Mutational analysis of a nanobody designed against a DUF2249 domain-containing protein from Mycobacteriaceae

Target sequence: MFMTLFDDPHAIDDTDEFDVRQIPKSQRHPMIFARFDALAAGESFVLVNSHDPIHLREEFARDRPGAYEWRYLEGSQSDRLWRIRIVRITEGDLLGLL

Starting nanobody, numbered sequentially rather than by an antibody scheme: EVQLVESGGGLVQPGGSLRLSCTASGMILKIADMGWYRQAPGNQRELAATITSSGAKIYADSVKGRFTISRDKNTVYLQMNSLKPEDTAVYYCHLYALVAGVPTRDYWGQGTQVTVSS

A model of the two together, with the target as the first chain:
Amino acid sequence: MFMTLFDDPHAIDDTDEFDVRQIPKSQRHPMIFARFDALAAGESFVLVNSHDPIHLREEFARDRPGAYEWRYLEGSQSDRLWRIRIVRITEGDLLGLL
Amino acid sequence: EVQLVESGGGLVQPGGSLRLSCTASGMILKIADMGWYRQAPGNQRELAATITSSGAKIYADSVKGRFTISRDKNTVYLQMNSLKPEDTAVYYCHLYALVAGVPTRDYWGQGTQVTVSS
């Protein structure tokens, strides 16, 4: 009975990953912000990058203050792999978040 | 359900042109980006061109100046000029969107073959 509620015990890792390593560096930030801006409140995606995206983080702090959470999931300069969960927090959609 | 309907692929000579189109249907509330990725045999799928909700057009370096992306509501077009053998690939329509009742995610078309042969 309860197994039917979880018929996929290996949930497809249908990743919410957005791998920008294939995107030209000068064009990554506009695409990342477009994806963030399309998220519903509480939604997130995982940014996959070859380096710590410090300048992107600074842009989020400047341009979307109070609208996001930034969570490092994985970060290694030697492996050239950085995974960051970026969560949309809805300003103005929730009482008390102005 | 989101459906992506692609058309416009085919066989062309080097220097030729093709125009791809893709129409998204479904209960789409917001589109972040919509465009085309491509995959050649033995390679990973890569961005060819996409257009964001703000109208920003993003191109892979290998196609810049030869490909032009445009969008009319839920339809995206890719004009491919000066085609090279290196452009041979399956071109997948791609959409990142918020759909009613579904977490925001990527959607992929079935792919259309573009072959540029000398």

All structures and binding effects described here are computed estimates that await experimental confirmation.

Mutant 1. The starting nanobody is the first parent sequence, and its isoleucine 58 is changed to asparagine. Ile58, in CDR2, packs against the target's helical residues Gln27 and Met31. Predicted binding under this mutation is severely impaired. The mutant cannot be placed on the target with confidence, which suggests that a polar amide is a poor substitute for this hydrophobic contact.

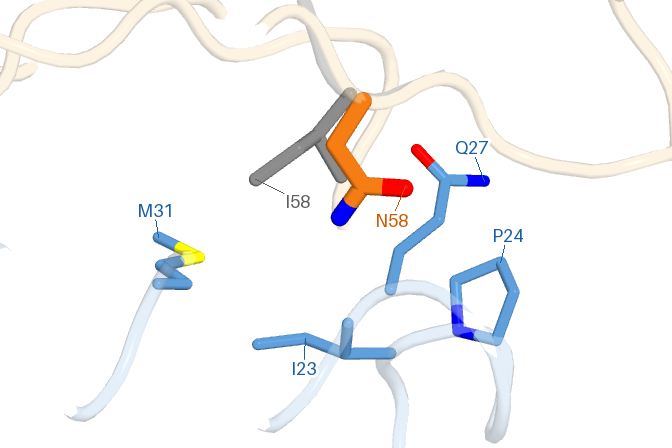
Isoleucine 58 to asparagine, overlaid on the parent pose near target Ile23, Pro24, Gln27 and Met31, with the old side chain gray, the new one orange and target residues blue. Each close-up shows one of several predicted models, with close polar atoms joined by dashes; only those that persist from model to model count as bonds in the text.

Mutant 2. Alanine 56 is changed to isoleucine in CDR2, where Ala56 makes no consistent contact with the target. Modelled binding is worse than that of the parent sequence. No reliable pose emerges, and the contacts do not explain why.

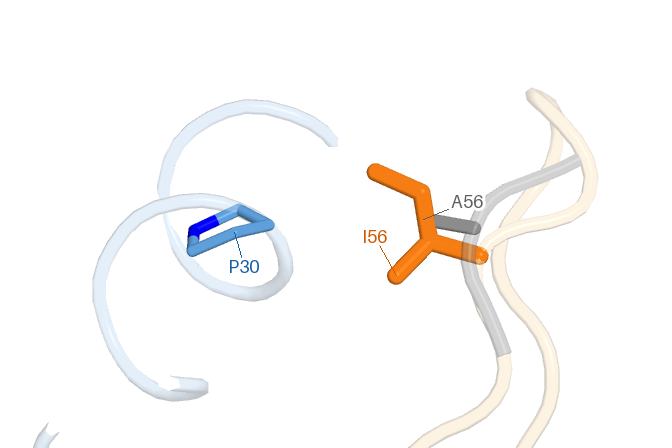
Alanine 56 to isoleucine, with target Pro30.

Mutant 3. Aspartate 33 is changed to tryptophan. Asp33, in CDR1, forms a salt bridge with the target's helical Arg35. The prediction is a much worse binder. Its placement is uncertain, probably because tryptophan removes the charge pairing and puts a bulky ring in its place.

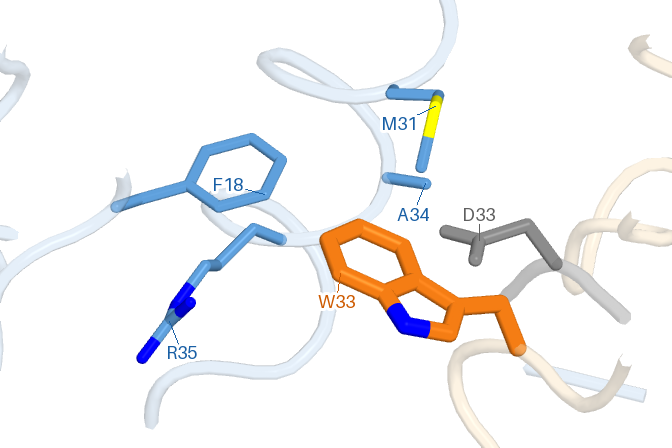
Aspartate 33 to tryptophan, with target Phe18, Met31, Ala34 and Arg35.

Mutant 4. Threonine 52 is changed to isoleucine and lysine 57 to threonine, both in CDR2. Thr52 rests on target Ala34, while Lys57 only grazes target Gln27. In terms of predicted binding, the pair is a large improvement over the parent sequence, and both mutations are carried forward. Ile52 covers target Pro30, Met31 and Ala34, whereas Thr57 remains peripheral. Broader hydrophobic packing on this nonpolar helix face is a plausible cause, although neither mutation is tested alone.

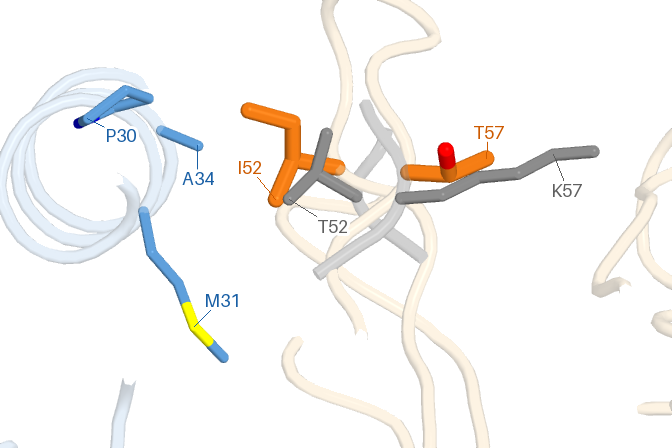
Threonine 52 to isoleucine and lysine 57 to threonine, with target Pro30, Met31 and Ala34.

Mutant 5. Isoleucine 58, which lies against target Gln27 and Met31, is changed to serine. According to the structural model, this greatly decreases binding. Ser58 retains Gln27 but loses Met31, and a new contact between nanobody Leu47 and target Ile23 does not compensate. As with asparagine, the loss of nonpolar surface against the methionine is the likely cost.

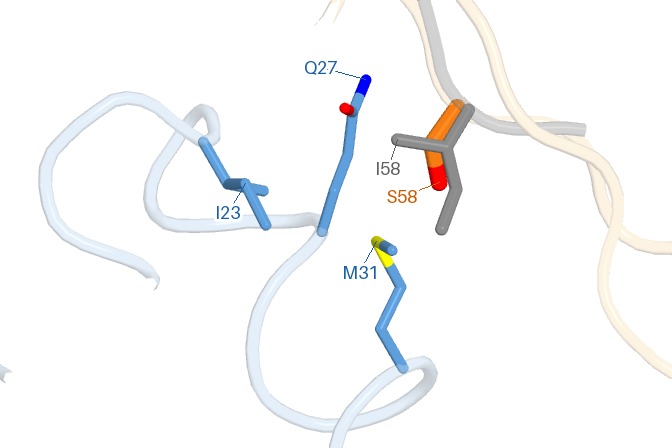
Isoleucine 58 to serine, with target Ile23, Gln27 and Met31.

Mutant 6. Leucine 29 is changed to glycine in CDR1, where Leu29 has no lasting contact with the target. The mutation is expected to leave the nanobody binding less tightly. Gly29 makes no stable contact either, but the pose moves and nanobody Thr104 leaves target Ala38. Leucine may support the shape of the loop, which glycine would loosen.

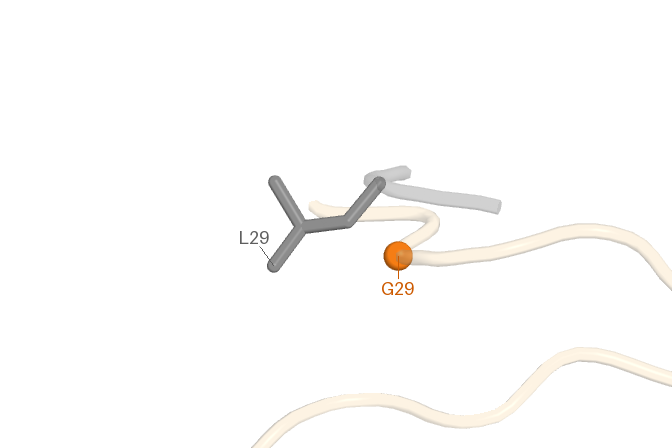
Leucine 29 to glycine, with the parent overlaid on the mutant pose and no target residue near enough to draw.

Mutant 7. Tyrosine 96 is changed to aspartate. Tyr96, in CDR3, packs against target Arg35. Computed binding under this mutation is strongly impaired. The nanobody is repositioned, and Asp96 pairs with target Arg71 and Arg85 instead. Nanobody Lys30 loses its contacts with target Asp37 and Ala38, and nanobody Ala32 leaves Arg35. The arginine appears to need the broad aromatic surface here more than another negative charge.

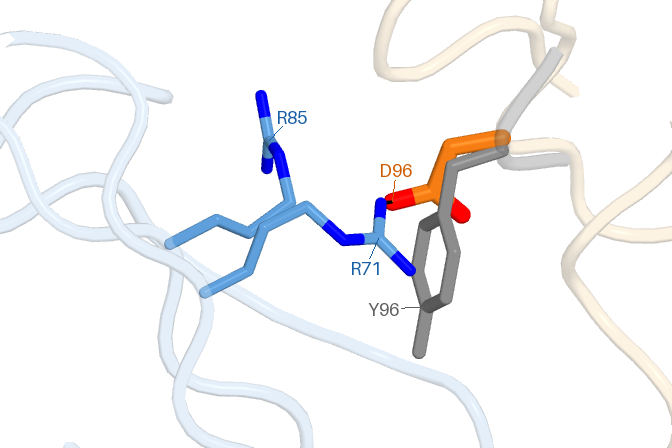
Tyrosine 96 to aspartate, with the parent overlaid on the mutant pose and target Arg71 and Arg85 shown.

Mutant 8. Threonine 57 is returned to lysine and isoleucine 58 is changed to leucine. Thr57 brushes target Gln27, and Ile58 packs on Gln27 and Met31. Predicted binding is far worse than that of the parent sequence. The model finds no dependable arrangement for the complex. Since the starting nanobody accommodates Lys57, the different branching of leucine may be responsible, but the two effects are not separated.

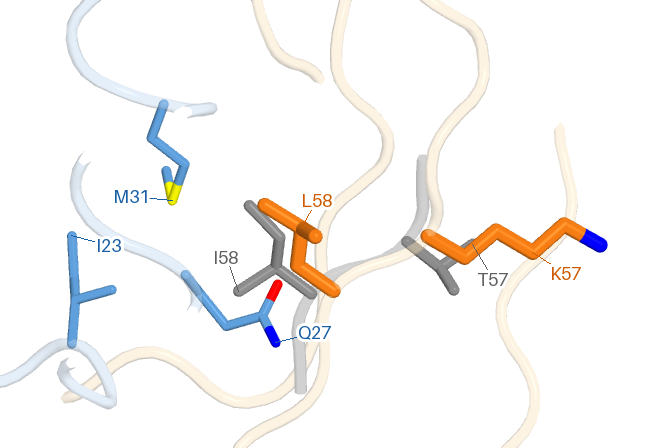
Threonine 57 to lysine and isoleucine 58 to leucine, with target Ile23, Gln27 and Met31.

Mutant 9. Glycine 101 is changed to lysine in CDR3, where Gly101 has no regular partner on the target. The model gives a far worse binder. The pose is poorly defined, and no lost contact accounts for this. The loop may require a backbone conformation that glycine adopts more easily.

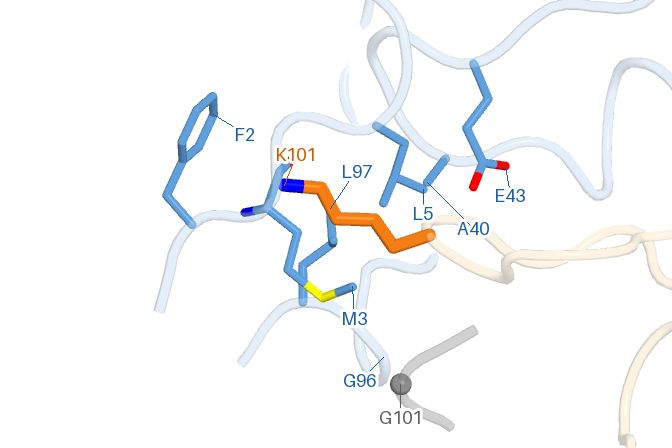
Glycine 101 to lysine, overlaid on the parent pose near target Phe2, Met3, Leu5, Ala40, Glu43, Gly96 and Leu97.

Mutant 10. Leucine 98 is changed to arginine. Leu98, in CDR3, makes only marginal contact with target Ala38. For predicted binding, this is an improvement over the parent sequence, and Arg98 is retained. It packs on target Ala40 and Leu94 and forms a salt bridge with target Glu91. Its length and positive charge probably let it engage an acidic loop that leucine cannot reach.

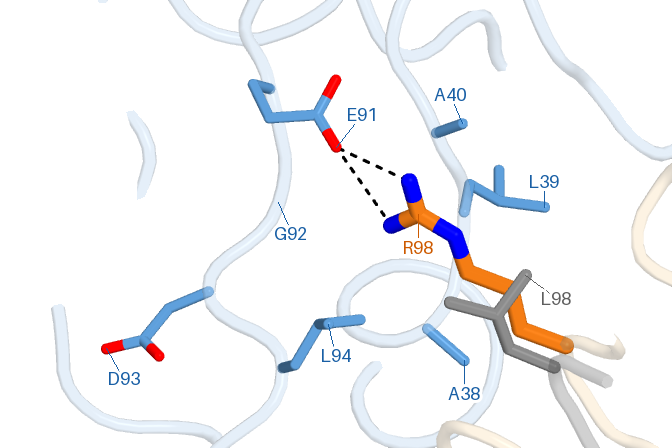
Leucine 98 to arginine, with target Ala38, Leu39, Ala40, Glu91, Asp93 and Leu94.

Mutant 11. Tyrosine 96 is changed to isoleucine and threonine 104 to valine, both in CDR3. Tyr96 lies on target Arg35, while Thr104 packs on target Leu39 and hydrogen-bonds to target Glu43 through both backbone and side chain. In the structural model, the pair sharply decreases binding. The pose changes, leaving Ile96 scarcely in reach of Arg35 and Val104 without a steady partner. Nanobody Ala32 and Asp33 also lose Arg35, and Arg98 loses target Glu91. Removing the aromatic ring, the threonine hydroxyl or both could be the cause.

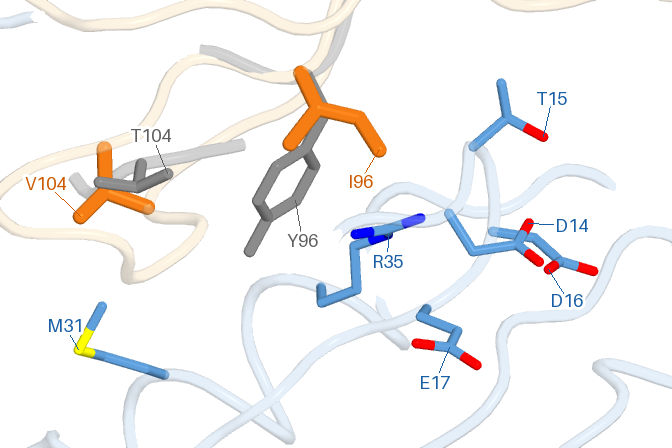
Tyrosine 96 to isoleucine and threonine 104 to valine, with the parent overlaid on the mutant pose and target Asp14 to Glu17, Met31 and Arg35 shown.

Mutant 12. Threonine 50 is changed to leucine and isoleucine 58 to glutamine. Both CDR2 residues touch target Met31, and Ile58 also touches Gln27. The mutations are expected to leave the nanobody binding much less tightly. Leu50 stays on Met31, but Gln58 gives it up and lies against target Ile23, Pro24 and Gln27. This fits the other polar replacements at position 58, though Leu50 may also contribute.

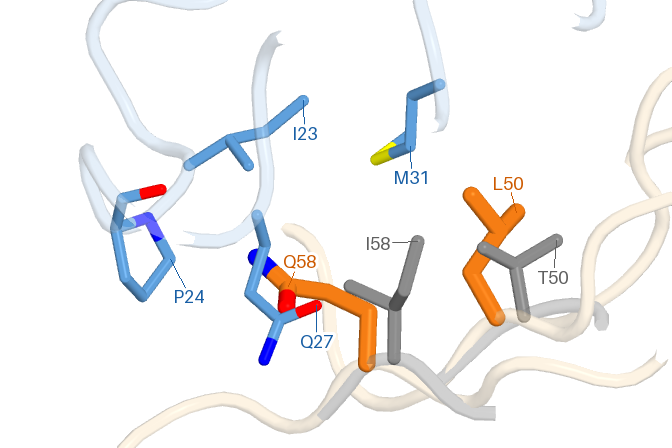
Threonine 50 to leucine and isoleucine 58 to glutamine, with target Ile23, Pro24, Gln27 and Met31.

Mutant 13. Aspartate 33, the CDR1 salt-bridge partner of target Arg35, is changed to glutamate. Modelled binding under this mutation is improved, and Glu33 enters the parent sequence. The salt bridge persists, although nanobody Ala32 and Thr50 no longer pack on target Arg35 and Met31, respectively. The contacts alone do not explain the gain, but the longer side chain may meet the arginine at a better angle. Unlike tryptophan, it keeps the charge.

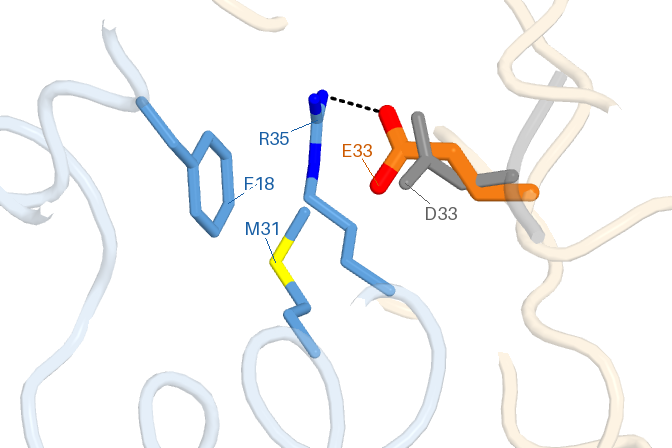
Aspartate 33 to glutamate, with target Phe18, Met31 and Arg35.

Mutant 14. Alanine 32 is changed to leucine. Ala32, in CDR1, lightly touches target Ala34, Arg35 and Ala38. Computed binding is much worse than that of the parent sequence. Leu32 packs on Ala38 and the nanobody shifts, gaining a backbone hydrogen bond from its Leu47 to target Gln22 and a contact from its Thr50 to target Met31. However, nanobody Ile52, Arg98 and Thr104 lose target Pro30, Ala40 and Leu39, respectively. Leucine is probably too large to sit this close to the helix.

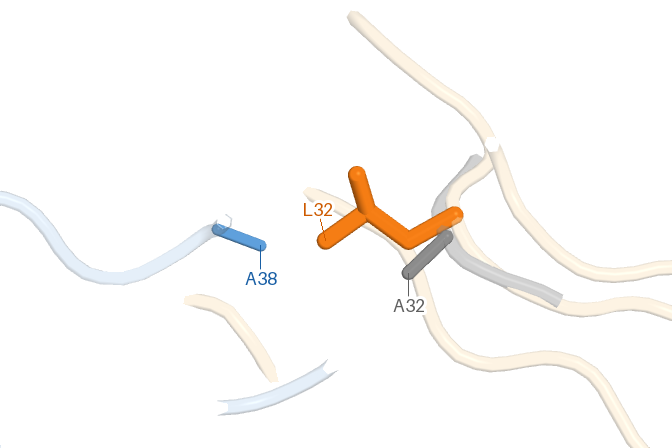
Alanine 32 to leucine, with the parent overlaid on the mutant pose and target Ala38 shown.

Mutant 15. Aspartate 106 is changed to tyrosine. Asp106, in CDR3, supplies a second salt bridge to target Arg35. The predicted result is a much worse binder. No trustworthy pose is obtained, suggesting that, as at position 33, an aromatic ring cannot replace the carboxylate.

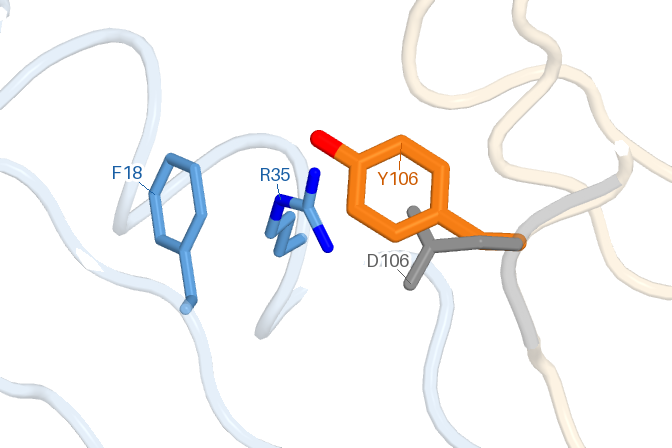
Aspartate 106 to tyrosine, overlaid on the parent pose near target Phe18 and Arg35.

Mutant 16. Serine 54 is changed to threonine in CDR2, where Ser54 makes no persistent contact with the target. In terms of predicted binding, this is neither a clear gain nor a clear loss, and the parent sequence is kept. Thr54 also stays free of the target, so the added methyl group probably has little to act on.

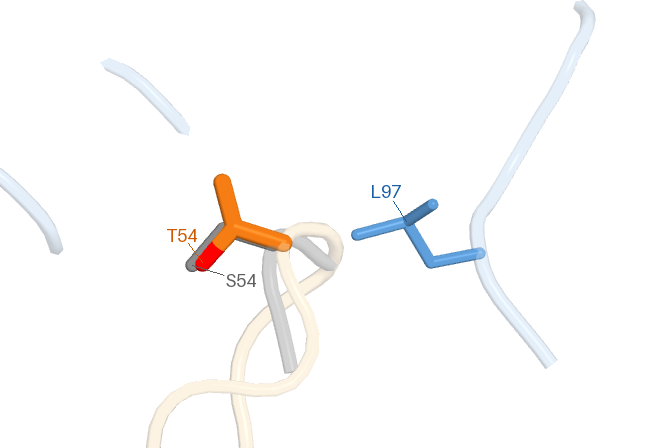
Serine 54 to threonine, with target Leu97.

The best design overall is mutant 13, which carries Glu33, Ile52, Thr57 and Arg98. It has a confidently modelled interface and is predicted to bind far better than the starting nanobody.

Final sequence: EVQLVESGGGLVQPGGSLRLSCTASGMILKIAEMGWYRQAPGNQRELAATIISSGATIYADSVKGRFTISRDKNTVYLQMNSLKPEDTAVYYCHLYARVAGVPTRDYWGQGTQVTVSS

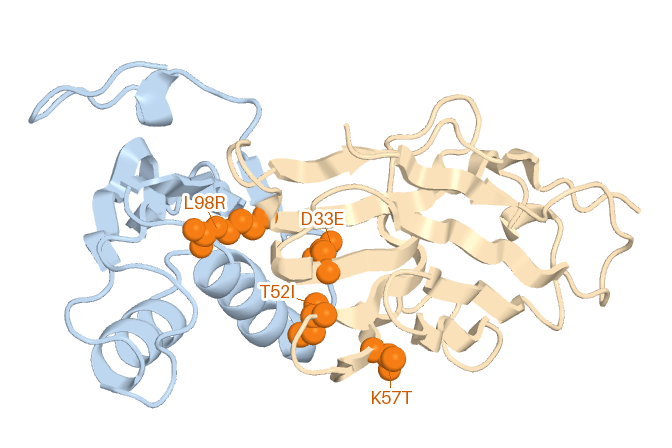
The final complex, with the target pale blue, the nanobody pale orange and side chains that differ from the start as orange spheres.

The predictions favor a binder that surrounds target Arg35 with two carboxylates and an aromatic ring: glutamate in preference to aspartate at nanobody position 33, aspartate at 106 and tyrosine at 96. The neighboring helix surface, formed by target Gln27, Pro30, Met31 and Ala34, suits hydrophobic side chains, here isoleucines at 52 and 58. At the other end of the site, the model favors a long cationic residue at 98 to reach target Glu91, and retains Thr104 to hydrogen-bond with target Glu43 while packing on Ala38 and Leu39.

The predictions disfavor polar residues at nanobody position 58, aromatic replacements for either carboxylate, an acid at 96 and added bulk at 32. They also argue for keeping Leu29, Ala56 and Gly101, whose tested replacements weaken modelled binding even though these residues make no steady contact with the target.